# Side-chain swaps in a nanobody against a Nonomuraea anti-anti-sigma factor

Target, the anti-anti-sigma factor from Nonomuraea: MTSYGDSPASTPEPGSCEYVVAVLYLDDHLRITYTPRPSSAAVRLIGELDAANHRAAADTLRRAGRDDDPLVIDCEHLDFVDVAGLRMLIDLCRDGRARIANPPAQLLRLLHLVGLALP

Starting nanobody, numbered sequentially rather than by an antibody scheme: QLQLVESGGGLVQAGGSMRLSCAASGSISSAVMGWHRQAPGKQRELVAAILSDIAVADDSVKGRFTISRDNTKNTVYLQMNSLKVEDTAVYYCARLSLSLRSGLDYWGQGTQVTVSS

Backbone model:
């Protein structure tokens, strides 16, 4: 869970400084926020995607991307991803339901290694 | 601290086969594991990688090399078939960092594979 200063974990208010409309998922390690865009919905993954939360994160992302347009998943603030999380992200992208935005360099490397099986 | 120990290298005739092993001191079932190689005067390059049930190989070795793992033995394998002289290199086992900010990969000491014509 990423938080600013020494404050307790809290859900940001909609419309603060990042065009956040909703918090779709929150636990001690991961926050998923929703930001509508003109052409497609965007979500942001903040913190750690791990074995404890990857199923809930997948369900959250699948619900957020129910329209025909691919969901944009912003990973700029993703700090950790385990194997199950990597696989979930790859599967969503291969299915055409999502596109990764702003991946950290190590995430690109891991996705490239595992995604060599991309069609 | 995770330790990786490669074995199984040595001298082999071109066209031959060899299997490398990488024993890990801890669980690898949730890890991204890879084999890399470094030939003299060249940069270390990815050969194959495995995560859970997905195994991939670089185009230069696809169809000839297969990565696999045995989670009960914490061991990763590289089966190398139809070996060519250009496959001569030191082969390294690696566990790749899952931290996206400042993680370090873990590397074995390497095992030499020499393919003679």
């Amino acid at each position: 869970m990423t938080s600013y200063g020494d404050s307790p974990a809290s859900t940001p208010e909609p419309g603060s400084c990042e065009y956040v409309v909703a918090v779709l998922y929150l636990d001690d390690h991961l926050r998923i926020t929703y930001t509508p865009r003109p052409s497609s919905a965007a979500v942001r993954l903040i913190g750690e995607l791990d074995a404890a939360n990857h199923r809930a994160a997948a369900d959250t992302l699948r619900r957020a991307g129910r329209d025909d347009d691919p969901l944009v998943i912003d990973c700029e603030h993703l700090d950790f991803v385990d194997v199950a999380g990597l696989r979930m992200l790859i599967d969503l992208c291969r299915d055409g339901r999502a596109r990764i935005a702003n991946p950290p360099a190590q995430l690109l490397r891991l996705l490239h290694l595992v995604g060599l099986a991309l069609p | 601290q995770l330790q990786l120990v490669e074995s199984g290298g040595g001298l082999v005739q071109a066209g031959g086969s060899m299997r490398l092993s990488c024993a890990a001191s801890g669980s690898i079932s949730s890890a991204v594991m890879g084999w890399h190689r470094q030939a003299p005067g060249k940069q270390r390059e990815l050969v194959a990688a495995i995560l859970s049930d997905i195994a991939v190989a670089d185009d230069s070795v696809k169809g000839r090399f297969t990565i696999s793992r045995d989670n009960t033995k914490n061991t990763v394998y590289l089966q190398m078939n139809s070996l060519k002289v250009e496959d001569t290199a030191v082969y390294y086992c690696a566990r790749l960092s899952l931290s996206l900010r400042s993680g370090l990969d873990y590397w074995g000491q390497g095992t030499q594979v020499t393919v003679s014509s």

All structures and outcomes here come from computation, and none has been measured at the bench.

## CDR2, CDR3 and the target segment from L78 to R87

When I54Y and L98I are modeled together in the starting nanobody, the complex is strongly destabilized. Originally, I54 in CDR2 rests on target R87, while L98 in CDR3 lies against target F80 and D82 and forms a main-chain hydrogen bond with V81. The mutant cannot be placed reliably on the target, so its contacts offer no explanation, and it is dropped.

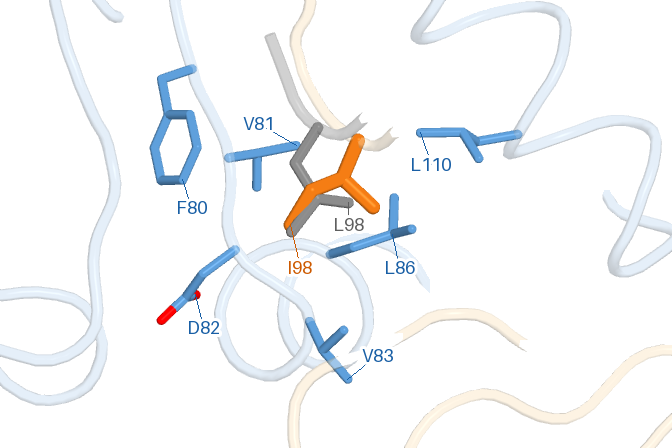
L98I beside target F80, V81 and D82, with the old side chain in gray, the new one in orange and target residues in blue. The close-ups each come from a single predicted structure, whose polar contacts are dashed; the text counts only contacts that most of the models share.

For the CDR3 swaps S97N, S99Y and L100W, the predicted call is much weaker binding. N97 loses the backbone hydrogen bond to target Q106, and Y99 gains contact with target F80 as W100 gives it up. The bond from binder L98 to target V81 and the salt bridge from binder D105 to target R109 also disappear, suggesting that the whole loop sits less well.

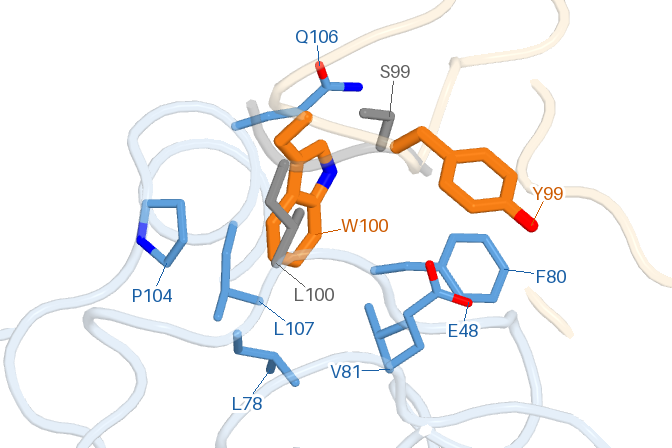
L100W and S99Y among target L78, F80, V81, P104, Q106 and L107.

Assuming the binder acquires A49L and S52F in CDR2, the complex is expected to be far less stable. Both larger side chains turn glancing contacts into packing, L49 on target L113 and F52 on target V83. However, binder L96 loses target L113, so the added bulk may displace an existing contact.

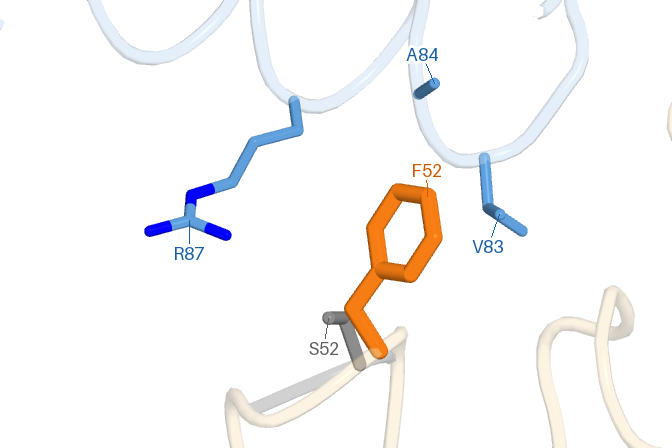
S52F next to target V83, A84 and R87.

## CDR1, CDR2 and the surface around target L113

Modeling S30D in CDR1 with A49K greatly destabilizes the complex. Binder S30 and A49 only graze target V83 and L113, respectively, and the mutant has no dependable placement. Charged groups may be costly beside these nonpolar residues, but no new contacts are available to confirm this.

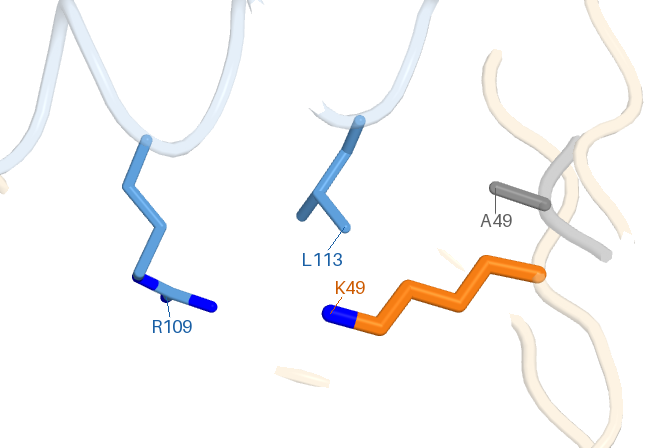
A49K near target R109 and L113.

The prediction for S30N with V56N is enhanced binding, and this mutant replaces the start as the best design so far. N30, like the serine, only brushes target V83. In CDR2, V56 lay against target L116 and A117, whereas N56 meets target L113 and V114 and hydrogen-bonds to the L113 backbone. An amide suits the exposed main chain near a helix end, making N56 the likelier contributor, although neither swap is tested alone.

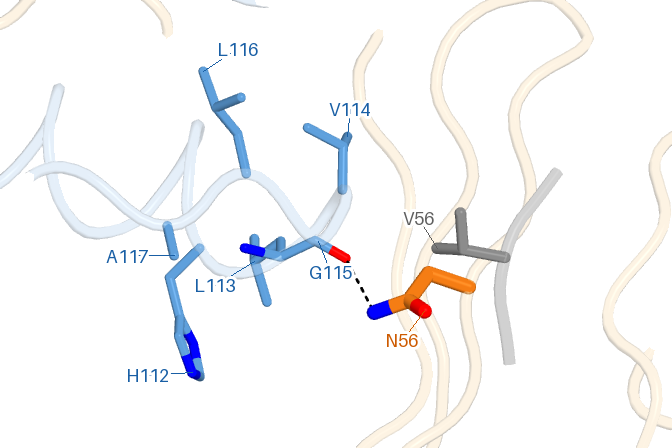
V56N along target residues H112 to A117.

## CDR3 between the target's D79 loop and Q106 helix

Should this design take on S99T, L100F and D105F, its complex is predicted to be much less stable. T99 remains peripheral, and F100 keeps most of the leucine's neighbors but loses target F80. F105 lies against target R109 but cannot form the aspartate's salt bridge. Binder L98 also loses its hydrogen bond to target V81, and new contacts from binder N30 to target V83 apparently do not compensate.

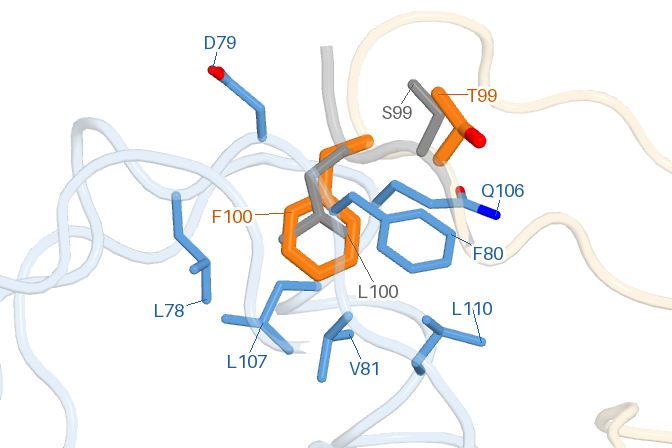
L100F and S99T with target L78 to V81, Q106 and L107.

When A49L and L100D are modeled, the complex is severely destabilized and the binder shifts position. L100 had nestled among target L78 to V81, P104, Q106 and L107, whereas D100 merely skims target F80. L49 reaches target L110 as well as L113, but binder V32 and L96 lose L110. A carboxylate is probably ill suited to the largely nonpolar site that leucine fills.

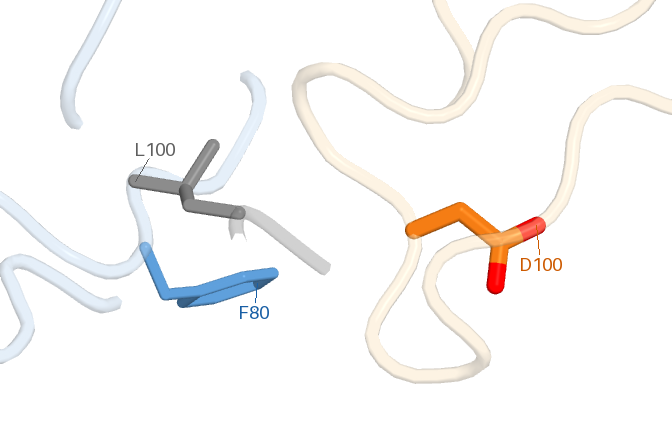
L100D near target F80, with the old binder overlaid on the new pose.

For V32T in CDR1 with S97H, the predicted call is reduced binding. T32 still contacts target L110, and H97 keeps the backbone hydrogen bond to target Q106 while adding packing there. Binder L51 loses target V114. That loss, or a hydroxyl beside the target's leucine, could account for the decline.

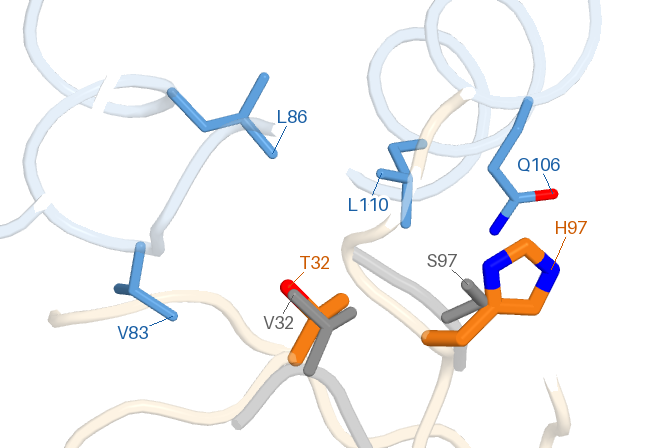
V32T and S97H with target V83, L86, Q106 and L110.

## CDR2 and CDR3 around target V83 and V114

If the binder gains S52L, S99N and L104Y, the complex is expected to be more stable, and all three swaps join the best design so far. S52 hardly reached target V83 and R87, but L52 sits against both, while binder L51 relinquishes V83. In CDR3, position 99 stays marginal and position 104 has no consistent target contact before or after. The contacts thus point to L52, which plausibly covers the valine and the arginine's aliphatic stem.

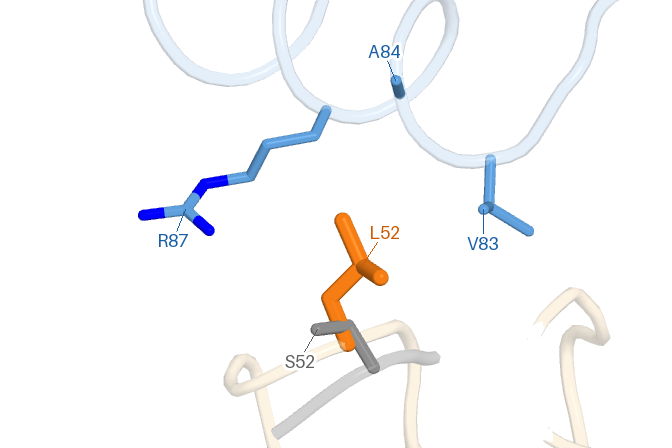
S52L next to target V83, A84 and R87.

With L52S and N56L, the modeled complex is heavily destabilized. The return to serine gives up the packing on target V83 and R87. L56 touches target L113 and V114, but its side chain cannot hydrogen-bond to the backbone as asparagine does. Binder V32 and L51 also lose target L110 and V114, respectively, so the cost may be spread across the interface.

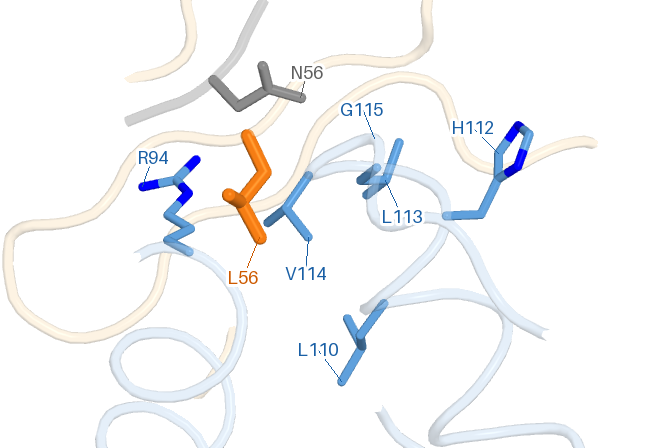
N56L beside target H112, L113, V114 and G115.

The computed call for N56T with L98W is sharply reduced binding. T56 keeps the hydrogen bond to target L113 but loses G115. W98 retains the leucine's interactions and spreads onto target V81, V83 and L86. These contacts do not explain so large a decline, and they show that touching more of the target need not improve a design.

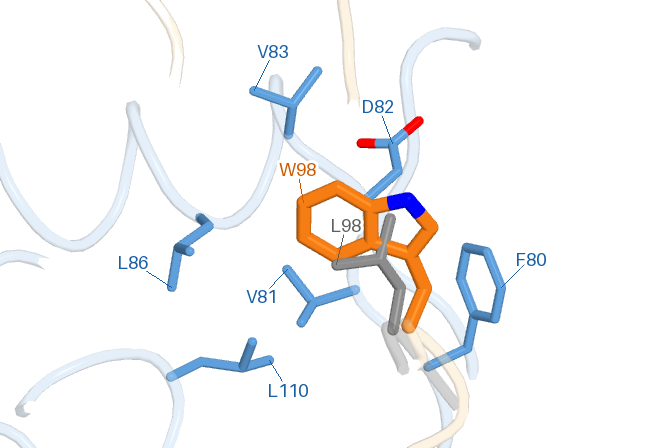
L98W with target F80 to V83, L86 and L110.

## CDR3 and CDR1 around target F80 and L110

Assuming L98T and N99H are introduced, the complex is predicted to be less stable. T98 keeps the main-chain bond to target V81 and leans on that residue, but no longer covers F80 and D82. H99 contacts target F80, which N99 only approached. The shorter, more polar threonine may surrender more than the histidine adds.

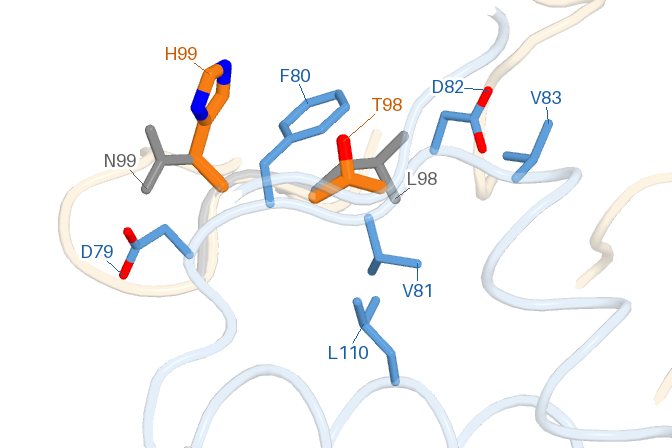
L98T and N99H along target D79 to V83.

When V32I and N99A are modeled, the complex is essentially unaffected, and neither swap is kept. I32 meets target L110 as valine does, and A99 remains at the fringe of target D79, F80 and Q106. Binder R101 loses its packing against target D79 with little apparent consequence. The amide at binder position 99 seems dispensable.

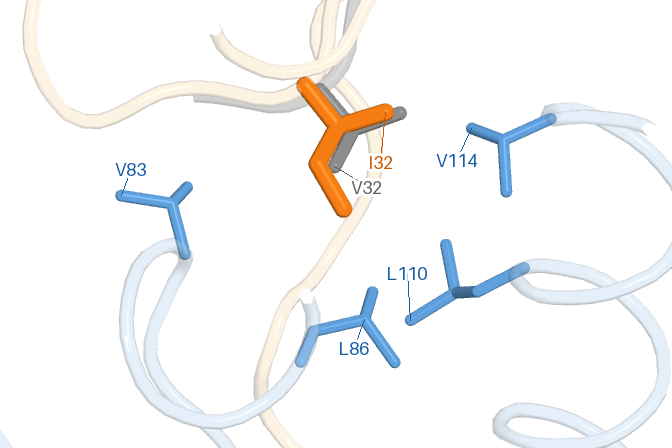
V32I among target V83, L86, L110 and V114.

For L96Y and N99Y in CDR3, the prediction is stronger binding, and this mutant becomes the best design so far. Y96 keeps target L113 and exchanges L110 for R109, whose long, flat-ended side chain can pair well with an aromatic ring. Y99 turns a marginal contact with target F80 into packing. Tyrosine at this position also appeared in the unfavorable mutant with S97N and L100W, so any benefit from it can be outweighed or depends on its neighbors.

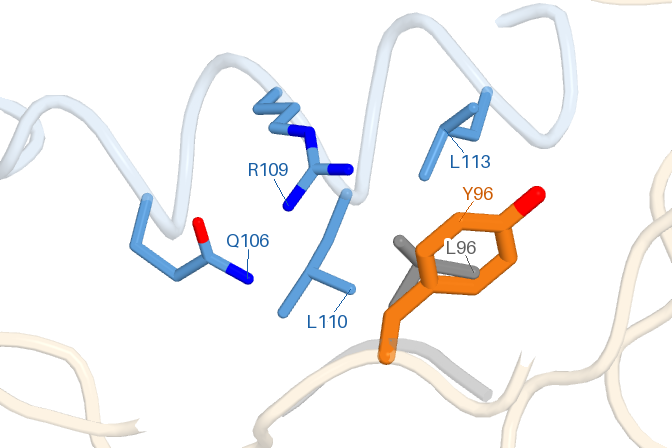
L96Y beside target Q106, R109, L110 and L113.

## The CDRs near target V83 and P104

Should the binder acquire N30Y, L52W and L100I, the complex is expected to be far less stable. N30 by now rests on target V83, which Y30 scarcely reaches. W52 keeps target V83 but trades R87 for A84, and I100 loses target V81. Binder V32 also parts from target L110. Oversized rings or the different branching of isoleucine could each spoil the fit.

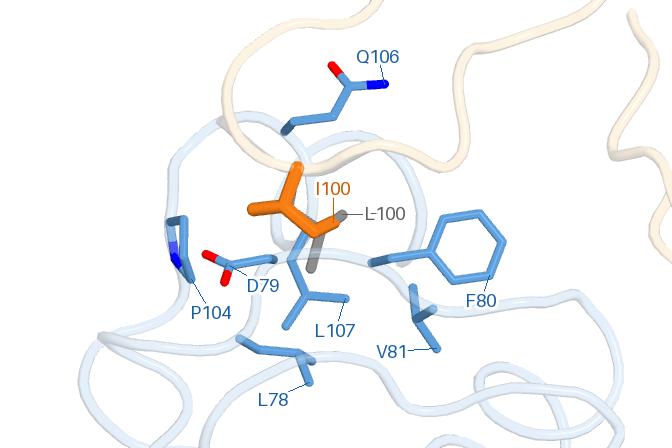
L100I among target L78 to V81, P104, Q106 and L107.

Modeling A31K in CDR1 with R101Y in CDR3 leaves the complex about as stable as before, and the swaps are not retained. K31, like alanine, makes only fleeting contact with target V83. Y101 preserves the hydrogen bond to the backbone of target E76 but replaces the salt bridge to D79 with packing on P104, while binder L98 gains target L110. These gains may offset the lost charge pair.

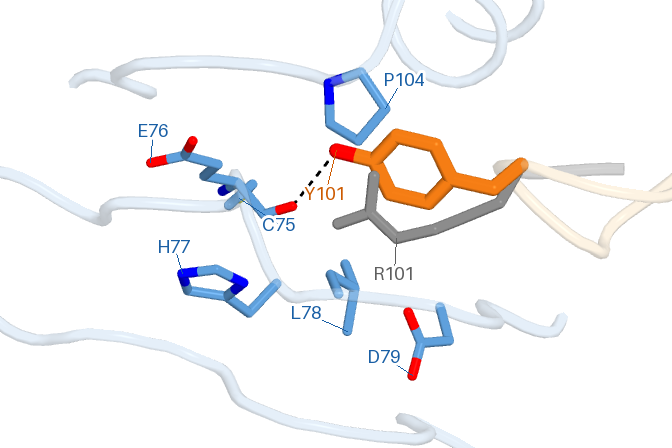
R101Y with target E76, D79 and P104.

## The interface as a whole

The best design overall carries S30N, S52L, V56N, L96Y, S99Y and L104Y. It is predicted to bind far better than the starting nanobody, and its interface is modeled with confidence.

Final sequence: QLQLVESGGGLVQAGGSMRLSCAASGSISNAVMGWHRQAPGKQRELVAAILLDIANADDSVKGRFTISRDNTKNTVYLQMNSLKVEDTAVYYCARYSLYLRSGYDYWGQGTQVTVSS

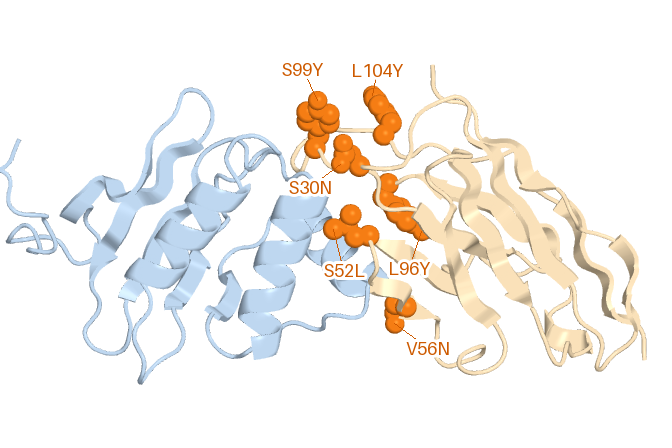
The final complex, with the target in pale blue, the binder in pale orange and side chains that differ from the start as orange spheres.

Every mutant combines swaps, so preferences at single positions are inferences. In CDR3, the predictions favor leucines at 98 and 100, which cover nonpolar surface around target F80 while their backbones bond to target V81 and D79. They also favor keeping binder S97 by target Q106 and binder D105 paired with target R109, along with tyrosines at 96 and 99 against target R109, L113 and F80. The salt bridge from binder R101 appears replaceable.

In CDR2, the favored arrangement has a small alanine at 49 beside target L113, a medium-sized aliphatic residue at 52 over target V83 and R87, and asparagine at 56 at the helix end from target L113 to G115. Binder D53 and I54 hold target R87 through charge and packing, while binder V32, L46 and L51 add nonpolar contacts with target L110, L113 and V114.

The predictions disfavor combinations that enlarge binder position 49, put an aromatic ring at 52, bring charge to 49 or 100, or replace either leucine at 98 and 100, even with isoleucine.